Q: What surface of the target does the binder cover?

A: A mostly helical face of the Tai4 family immunity protein from Pluralibacter gergoviae, mixing small nonpolar side chains with aromatic and charged ones. No experiments are involved; all structures and binding effects are computational predictions.

Q: The target sequence is: MGAKIIHRYYIFMLMIVSLSAAAKVLPETSSFTQQQIFTHWVENRCIGKITADKALVSDANASAAAWLEVSSLPVEVFEKADAAIDKGLKEPLTGSTHYSYNVLKCTLIAQSRDIQHLYSQ

The starting nanobody, numbered sequentially, is: QVQLQESGGGLVQAGGSLRLSCAASGRAFSLYAIGWFRQAPGTEREFVAAIETVVGDTYYADSVKGRFTISIDKAKNTVYLQMNSLKPEDTAVYYCAAGFGPYSPSKYAYWGQGTQVTVSS

Folding the sequences together gives this model.
Amino acid sequence: MGAKIIHRYYIFMLMIVSLSAAAKVLPETSSFTQQQIFTHWVENRCIGKITADKALVSDANASAAAWLEVSSLPVEVFEKADAAIDKGLKEPLTGSTHYSYNVLKCTLIAQSRDIQHLYSQ
Amino acid sequence: QVQLQESGGGLVQAGGSLRLSCAASGRAFSLYAIGWFRQAPGTEREFVAAIETVVGDTYYADSVKGRFTISIDKAKNTVYLQMNSLKPEDTAVYYCAAGFGPYSPSKYAYWGQGTQVTVSS
């Protein structure tokens, strides 16, 4: 029984322990970049503004608060972003269909120059 | 643009009750949350309670749950903190705040001046 056999056992045992560690089904919010965290906050906050369904408003706002919890940005950035969401929602997003596309509009607002500029200041 | 004014503090015997009021103006109710924080001498400001301004979801610190109740009267632009079964440990300056919380003081953009609550044994 040489040192090489013992080394192979330790490598195999370490790989087994690593493979047996429970992997999370969904990533943690803290694993995202600060820019992604800010963008997701804007998306969720915007969703909470475009619906009359109180359950969805509550869930969207709670989801935004969860993103905010892991943000390092100062609160003043989020105040400016909240106002920019309101401004963006007033801009028309019209087309030939009967859909309002407010969910798409929230995605576009979150990716807009006005919003992303607030992050990069 | 957002102003917050607390009232209703004072001296009370242990086991007694007080109701704090926070008169809010401006955009306070368009933010995510209005909350109460407290600070005793030599300690950091701690979360007490918060209310979400659209759907009215409430949040409480474990130390006050079941004894304190936060409520909102949008017609009067006022948030209340009903404090029952008061203990000497509840002695602090109580601050009203508005922001994107609910929990962390760093996520609140606007703060009132504070009102003293003293609970004597």
């Amino acid at each position: 029984m040489g040192a090489k056999i013992i080394h192979r056992y330790y490598i195999f045992m370490l790989m087994i322990v690593s493979l047996s560690a429970a992997a999370k089904v969904l990533p943690e919010t803290s694993s995202f970049t600060q820019q992604q965290i800010f963008t997701h906050w804007v998306e969720n906050r915007c969703i909470g503004k475009i619906t009359a369904d109180k359950a969805l408003v509550s869930d969207a706002n709670a989801s935004a608060a969860a993103w905010l919890e892991v943000s390092s940005l100062p609160v003043e950035v989020f105040e400016k972003a909240d106002a920019a969401i309101d401004k963006g929602l007033k801009e028309p997003l019209t087309g030939s269909t009967h859909y309002s596309y407010n969910v798409l509009k929230c995605t576009l607002i979150a990716q807009s120059r006005d919003i992303q500029h607030l992050y990069s200041q | 643009q957002v102003q917050l004014q607390e009232s209703g503090g004072g001296l009370v015997q242990a086991g007694g009750s007080l109701r704090l009021s926070c008169a809010a103006s401006g955009r306070a109710f368009s933010l995510y949350a209005i909350g109460w924080f407290r600070q005793a001498p030599g300690t950091e400001r701690e979360f007490v309670a918060a209310i979400e301004t659209v759907v009215g979801d409430t949040y409480y610190a474990d130390s006050v749950k079941g004894r304190f109740t936060i409520s909102i009267d949008k017609a009067k632009n006022t948030v209340y903190l009903q404090m029952n079964s008061l203990k000497p440990e509840d002695t602090a300056v109580y601050y009203c705040a508005a922001g994107f919380g609910p929990y962390s003081p760093s996520k609140y953009a606007y703060w009132g001046q504070g009102t003293q609550v003293t609970v004597s044994s």

Where do they meet?

A: The binder's CDR1 lies against target Arg45, Asn61 and Ala65, and CDR2 against Lys54, Val57 and Ser58. CDR3 spans target Trp41, Leu68 and the helix from Val75 to Asp82. Every substitution is in the binder, and each design is compared with the parent sequence, the best so far.

Q: Is glycine 101 to alanine predicted to be deleterious to binding?

A: No, it is advantageous. This CDR3 position grazes target Ala65 and Leu68, and alanine also brushes Glu69. Binder Leu31 gains a backbone hydrogen bond to target Arg45, while binder Asp57 loses its bond to Ser58. The methyl group may steady the loop. This becomes the parent sequence.

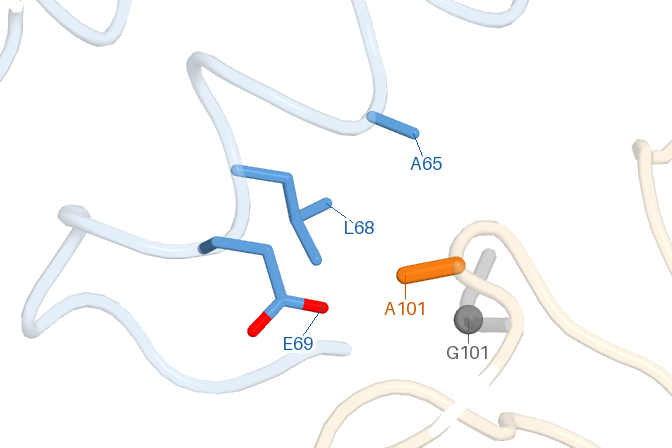
Glycine 101 to alanine near target Ala65, Leu68 and Glu69, with old side chains gray, new ones orange and target residues blue. In every panel, a dashed line is a polar contact in that particular model; the text follows the consensus of the predictions, so the two can differ.

Q: Does valine 55 to tyrosine, with serine 104 to asparagine, enhance predicted binding?

A: No, it reduces it. In CDR2, tyrosine extends valine's contact with target Ser58 to Lys54 and Ala55, while position 104 makes no lasting contact either way. The contacts do not explain the loss.

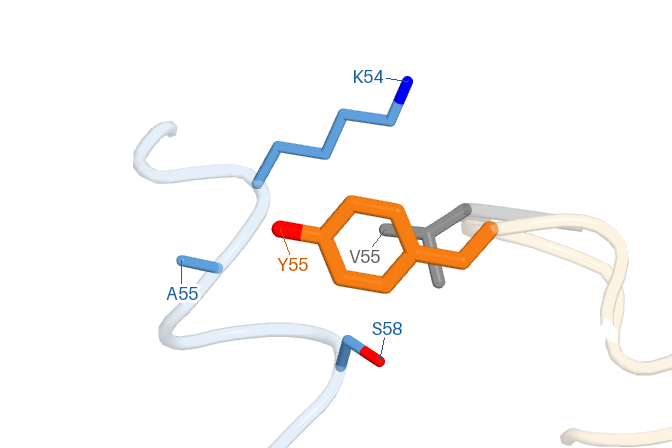
Valine 55 to tyrosine beside target Lys54, Ala55 and Ser58.

Q: Sort serine 30 to tyrosine, tyrosine 32 to leucine and phenylalanine 100 to isoleucine, together: predicted stronger, weaker or unchanged?

A: Much weaker, with no reliable placement on the target. In the parent sequence, Tyr32 covers target Asn61, Ala62 and Ala65, and Phe100 nestles against Trp41, Phe78 and their neighbors. Losing both rings may be costly, but no substitution is isolated.

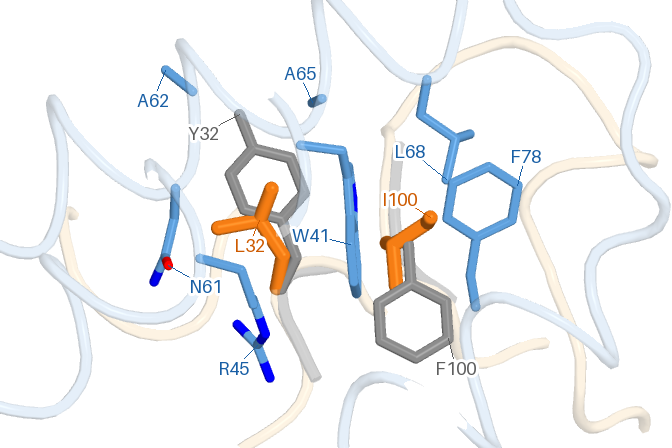
Phenylalanine 100 to isoleucine and tyrosine 32 to leucine, overlaid on the parent's pose near target Trp41, Arg45, Asn61 and Phe78.

Q: Is combining tyrosine 32 to glutamate, tyrosine 108 to tryptophan and alanine 109 to valine expected to hurt binding?

A: No, it is about neutral. Glu32 leaves target Ala62 and Ala65 but meets the oppositely charged Arg45. Position 108 still only skims target Val75, while Val109 rests against Glu79. Gains and losses may cancel.

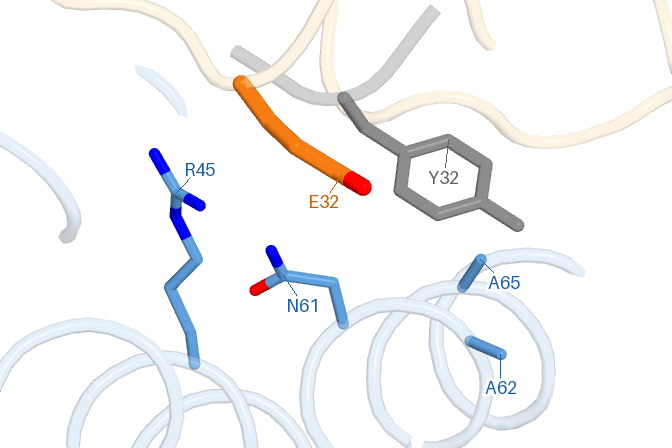
Tyrosine 32 to glutamate near target Arg45, Asn61, Ala62 and Ala65.

Q: Does modelled binding improve with serine 30 to proline, leucine 31 to tyrosine and valine 55 to serine?

A: No, it falls sharply, and the binder's position becomes uncertain. The backbones of Ser30 and Leu31 normally hydrogen-bond to target Arg45, and Val55 touches Ser58. Proline might distort CDR1, though either other substitution could be responsible.

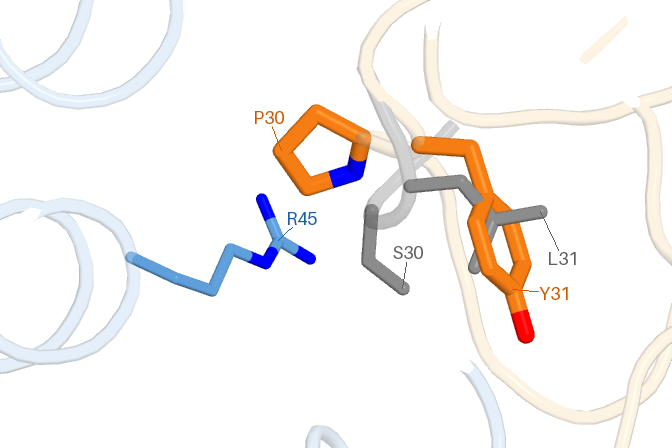
Leucine 31 to tyrosine and serine 30 to proline near target Arg45.

Q: Where does serine 30 to glutamate fall: stronger, weaker or no change?

A: Essentially no predicted change. The hydrogen bond to target Arg45 survives, presumably because it uses the binder's backbone rather than its side chain.

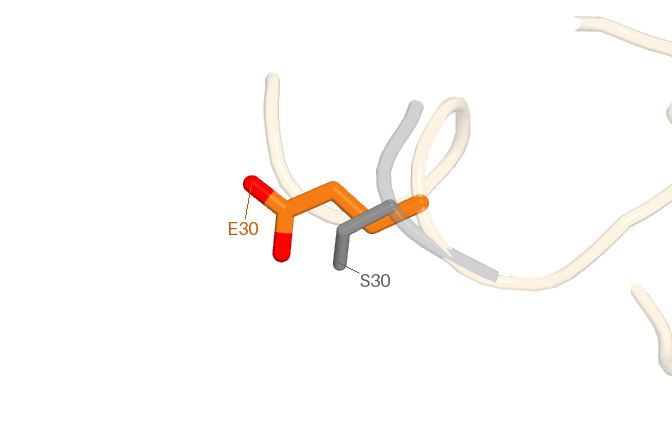
Serine 30 to glutamate, with no target residue close enough to draw.

Q: Is tyrosine 32 to phenylalanine, with aspartate 57 to asparagine, predicted to be harmful?

A: No, it is roughly neutral. Phenylalanine covers the same target Asn61, Ala62 and Ala65, suggesting the hydroxyl is dispensable. Binder position 57 goes from no stable contact to a glancing one with target Ser58.

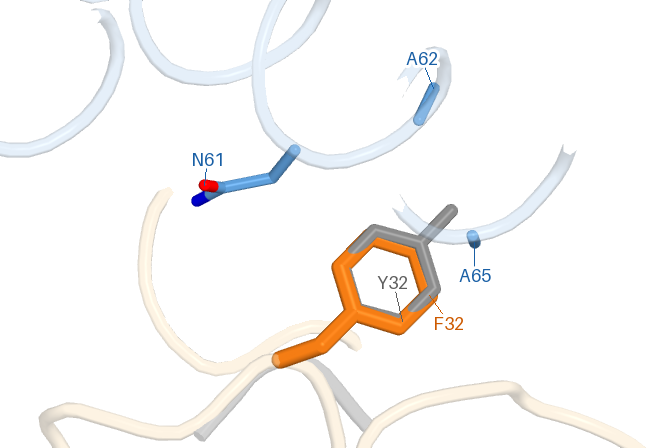
Tyrosine 32 to phenylalanine against target Asn61, Ala62 and Ala65.

Q: Does tyrosine 32 to tryptophan, with serine 106 to isoleucine, enhance computed binding?

A: No, it reduces it. Tryptophan keeps target Asn61 and Ala65 but loses Ala62, and position 106 still just brushes Val75. The larger ring may fit less well, though its effect is not separated from the isoleucine's.

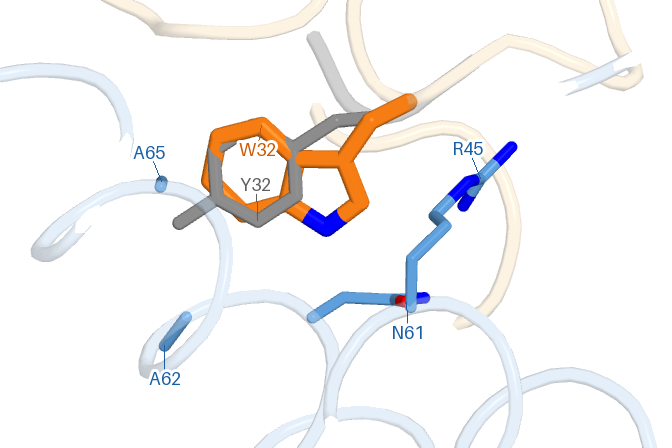
Tyrosine 32 to tryptophan near target Arg45, Asn61, Ala62 and Ala65.

Q: Classify valine 54 to glutamate, aspartate 57 to threonine and alanine 109 to arginine together: stronger, weaker or unchanged?

A: A stronger predicted binder. Where alanine hardly reached the target, Arg109 in CDR3 lies along Val75 and Glu76 and forms a salt bridge with Glu79. Binder position 54 gives up target Lys54 and Val57, and Thr57 makes no firm contact. Arginine plausibly suits this acidic patch, but all three enter the parent sequence together.

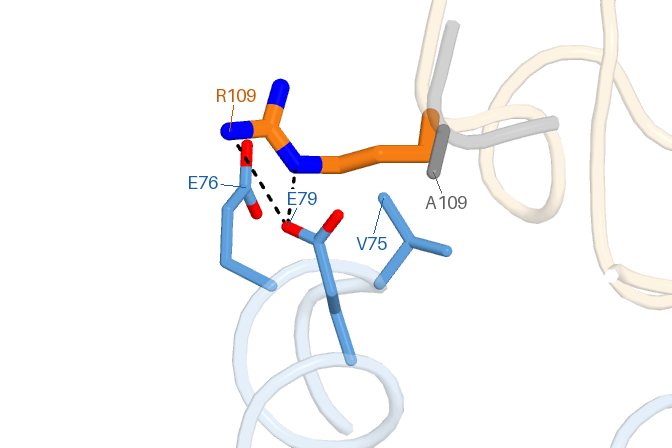
Alanine 109 to arginine beside target Val75, Glu76 and Glu79.

Q: Is tyrosine 32 to isoleucine predicted to be deleterious?

A: Yes, severely. Isoleucine touches target Arg45 and Asn61 but abandons Ala62 and Ala65, and binder Leu31 loses its bond to Arg45. Uncovering the two alanines probably contributes.

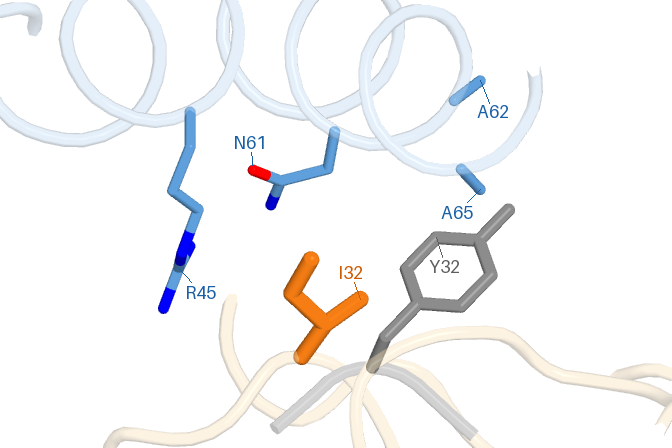
Tyrosine 32 to isoleucine near target Arg45, Asn61, Ala62 and Ala65.

Q: Do serine 30 to leucine, leucine 31 to glutamine and tyrosine 32 to leucine together enhance predicted binding?

A: No, they greatly reduce it. The binder shifts, both CDR1 backbone bonds to target Arg45 vanish, and Leu32 retains only Asn61. The loop seems to lose its anchorage, though no single substitution can be blamed.

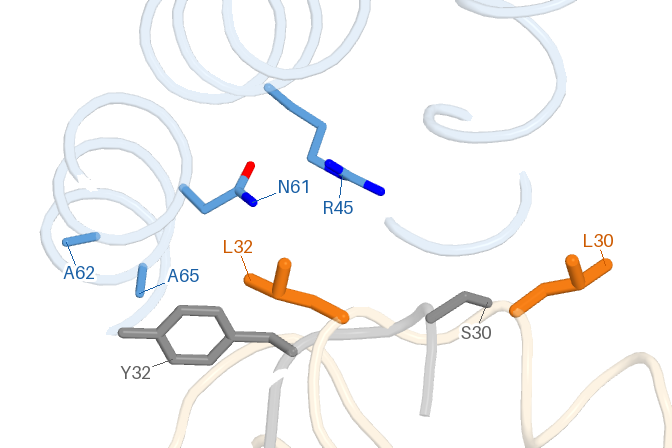
Tyrosine 32 to leucine and serine 30 to leucine near target Arg45, Asn61, Ala62 and Ala65.

Q: Sort arginine 109 to threonine: stronger, weaker or no change?

A: Weaker, by prediction. Threonine still touches target Glu79 but loses the salt bridge and the contacts with Val75 and Glu76. This single substitution suggests that arginine's reach and charge matter.

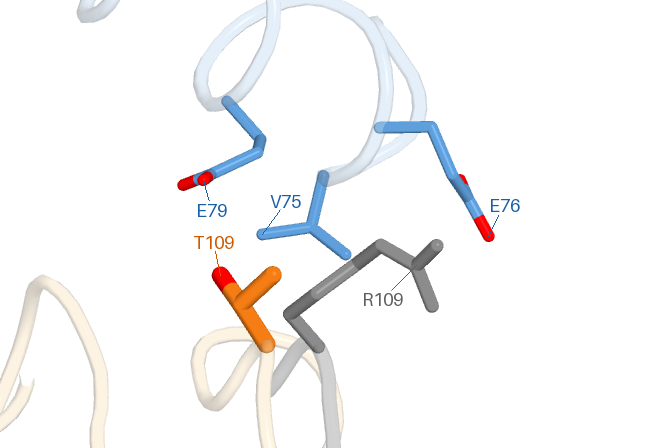
Arginine 109 to threonine beside target Val75, Glu76 and Glu79.

Q: Is tyrosine 32 to isoleucine, with proline 102 to leucine, expected to damage binding?

A: No, it is highly advantageous. Ile32 again leaves target Ala62 and Ala65, but Leu102 in CDR3 now covers them, whereas proline only grazed Glu69. Binder Glu52 also gains a hydrogen bond to target Asn61. Only leucine distinguishes this from the isoleucine-only design, and it probably fills the space the ring vacates. Leucine alongside Tyr32 is untested. The pair joins the parent sequence.

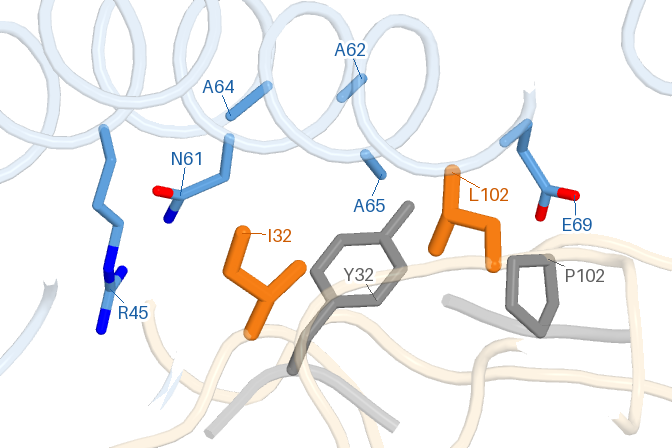
Tyrosine 32 to isoleucine and proline 102 to leucine near target Arg45, Asn61, Ala62 and Ala65.

Q: Does glutamate 52 to aspartate, with phenylalanine 100 to histidine, enhance modelled binding?

A: No, it is about unaltered. The shorter Asp52 keeps the hydrogen bond to target Asn61. His100 loses target Glu79 but retains Trp41, Phe78 and Asp82, so another flat ring seems acceptable.

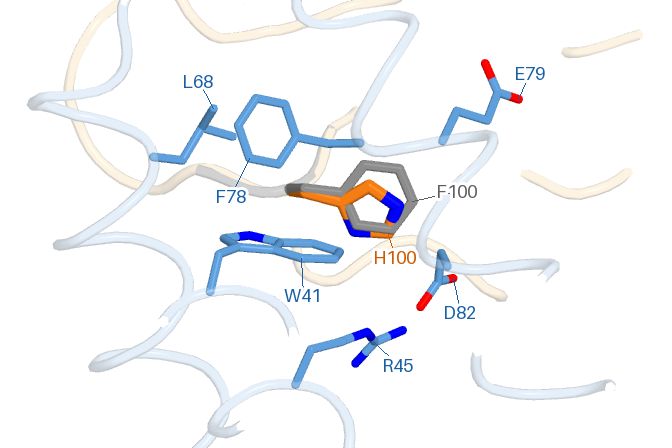
Phenylalanine 100 to histidine near target Trp41, Phe78, Glu79 and Asp82.

Q: Which bin suits alanine 33 to serine: stronger, weaker or no change?

A: No appreciable predicted change. Neither residue at this CDR1 position makes sustained contact with the target, so the parent sequence stays.

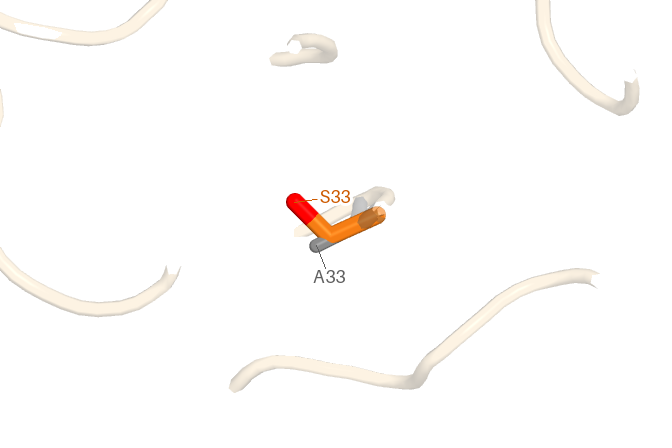
Alanine 33 to serine, with no target residue close enough to draw.

Q: Which design is best overall?

A: The one carrying Ile32, Glu54, Thr57, Ala101, Leu102 and Arg109. Its interface is confidently modelled, and its predicted binding is far better than the starting nanobody's.

Its sequence is: QVQLQESGGGLVQAGGSLRLSCAASGRAFSLIAIGWFRQAPGTEREFVAAIETEVGTTYYADSVKGRFTISIDKAKNTVYLQMNSLKPEDTAVYYCAAGFALYSPSKYRYWGQGTQVTVSS

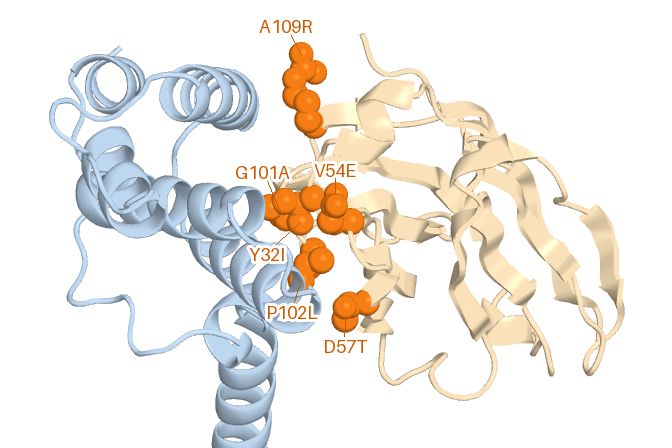
The final complex, with the target pale blue, the binder pale orange and side chains differing from the start as orange spheres.

Q: What does this target want from a binder?

A: The predictions favor nonpolar cover over target Ala62 and Ala65, best supplied by binder Leu102 paired with Ile32. They favor a long, positive side chain at 109 facing target Glu76 and Glu79, and alanine over glycine at 101. The best design also keeps a ring at 100 against target Trp41 and Phe78, an acid at 52 bonding to Asn61, and Ser30's backbone bond to Arg45. Binder Tyr103, Ser104 and Lys107 engage target Glu69, and Tyr110 bonds to Glu79.

The predictions disfavor isoleucine at 32 without Leu102, shortening Arg109 to threonine, and changing several CDR1 residues at once.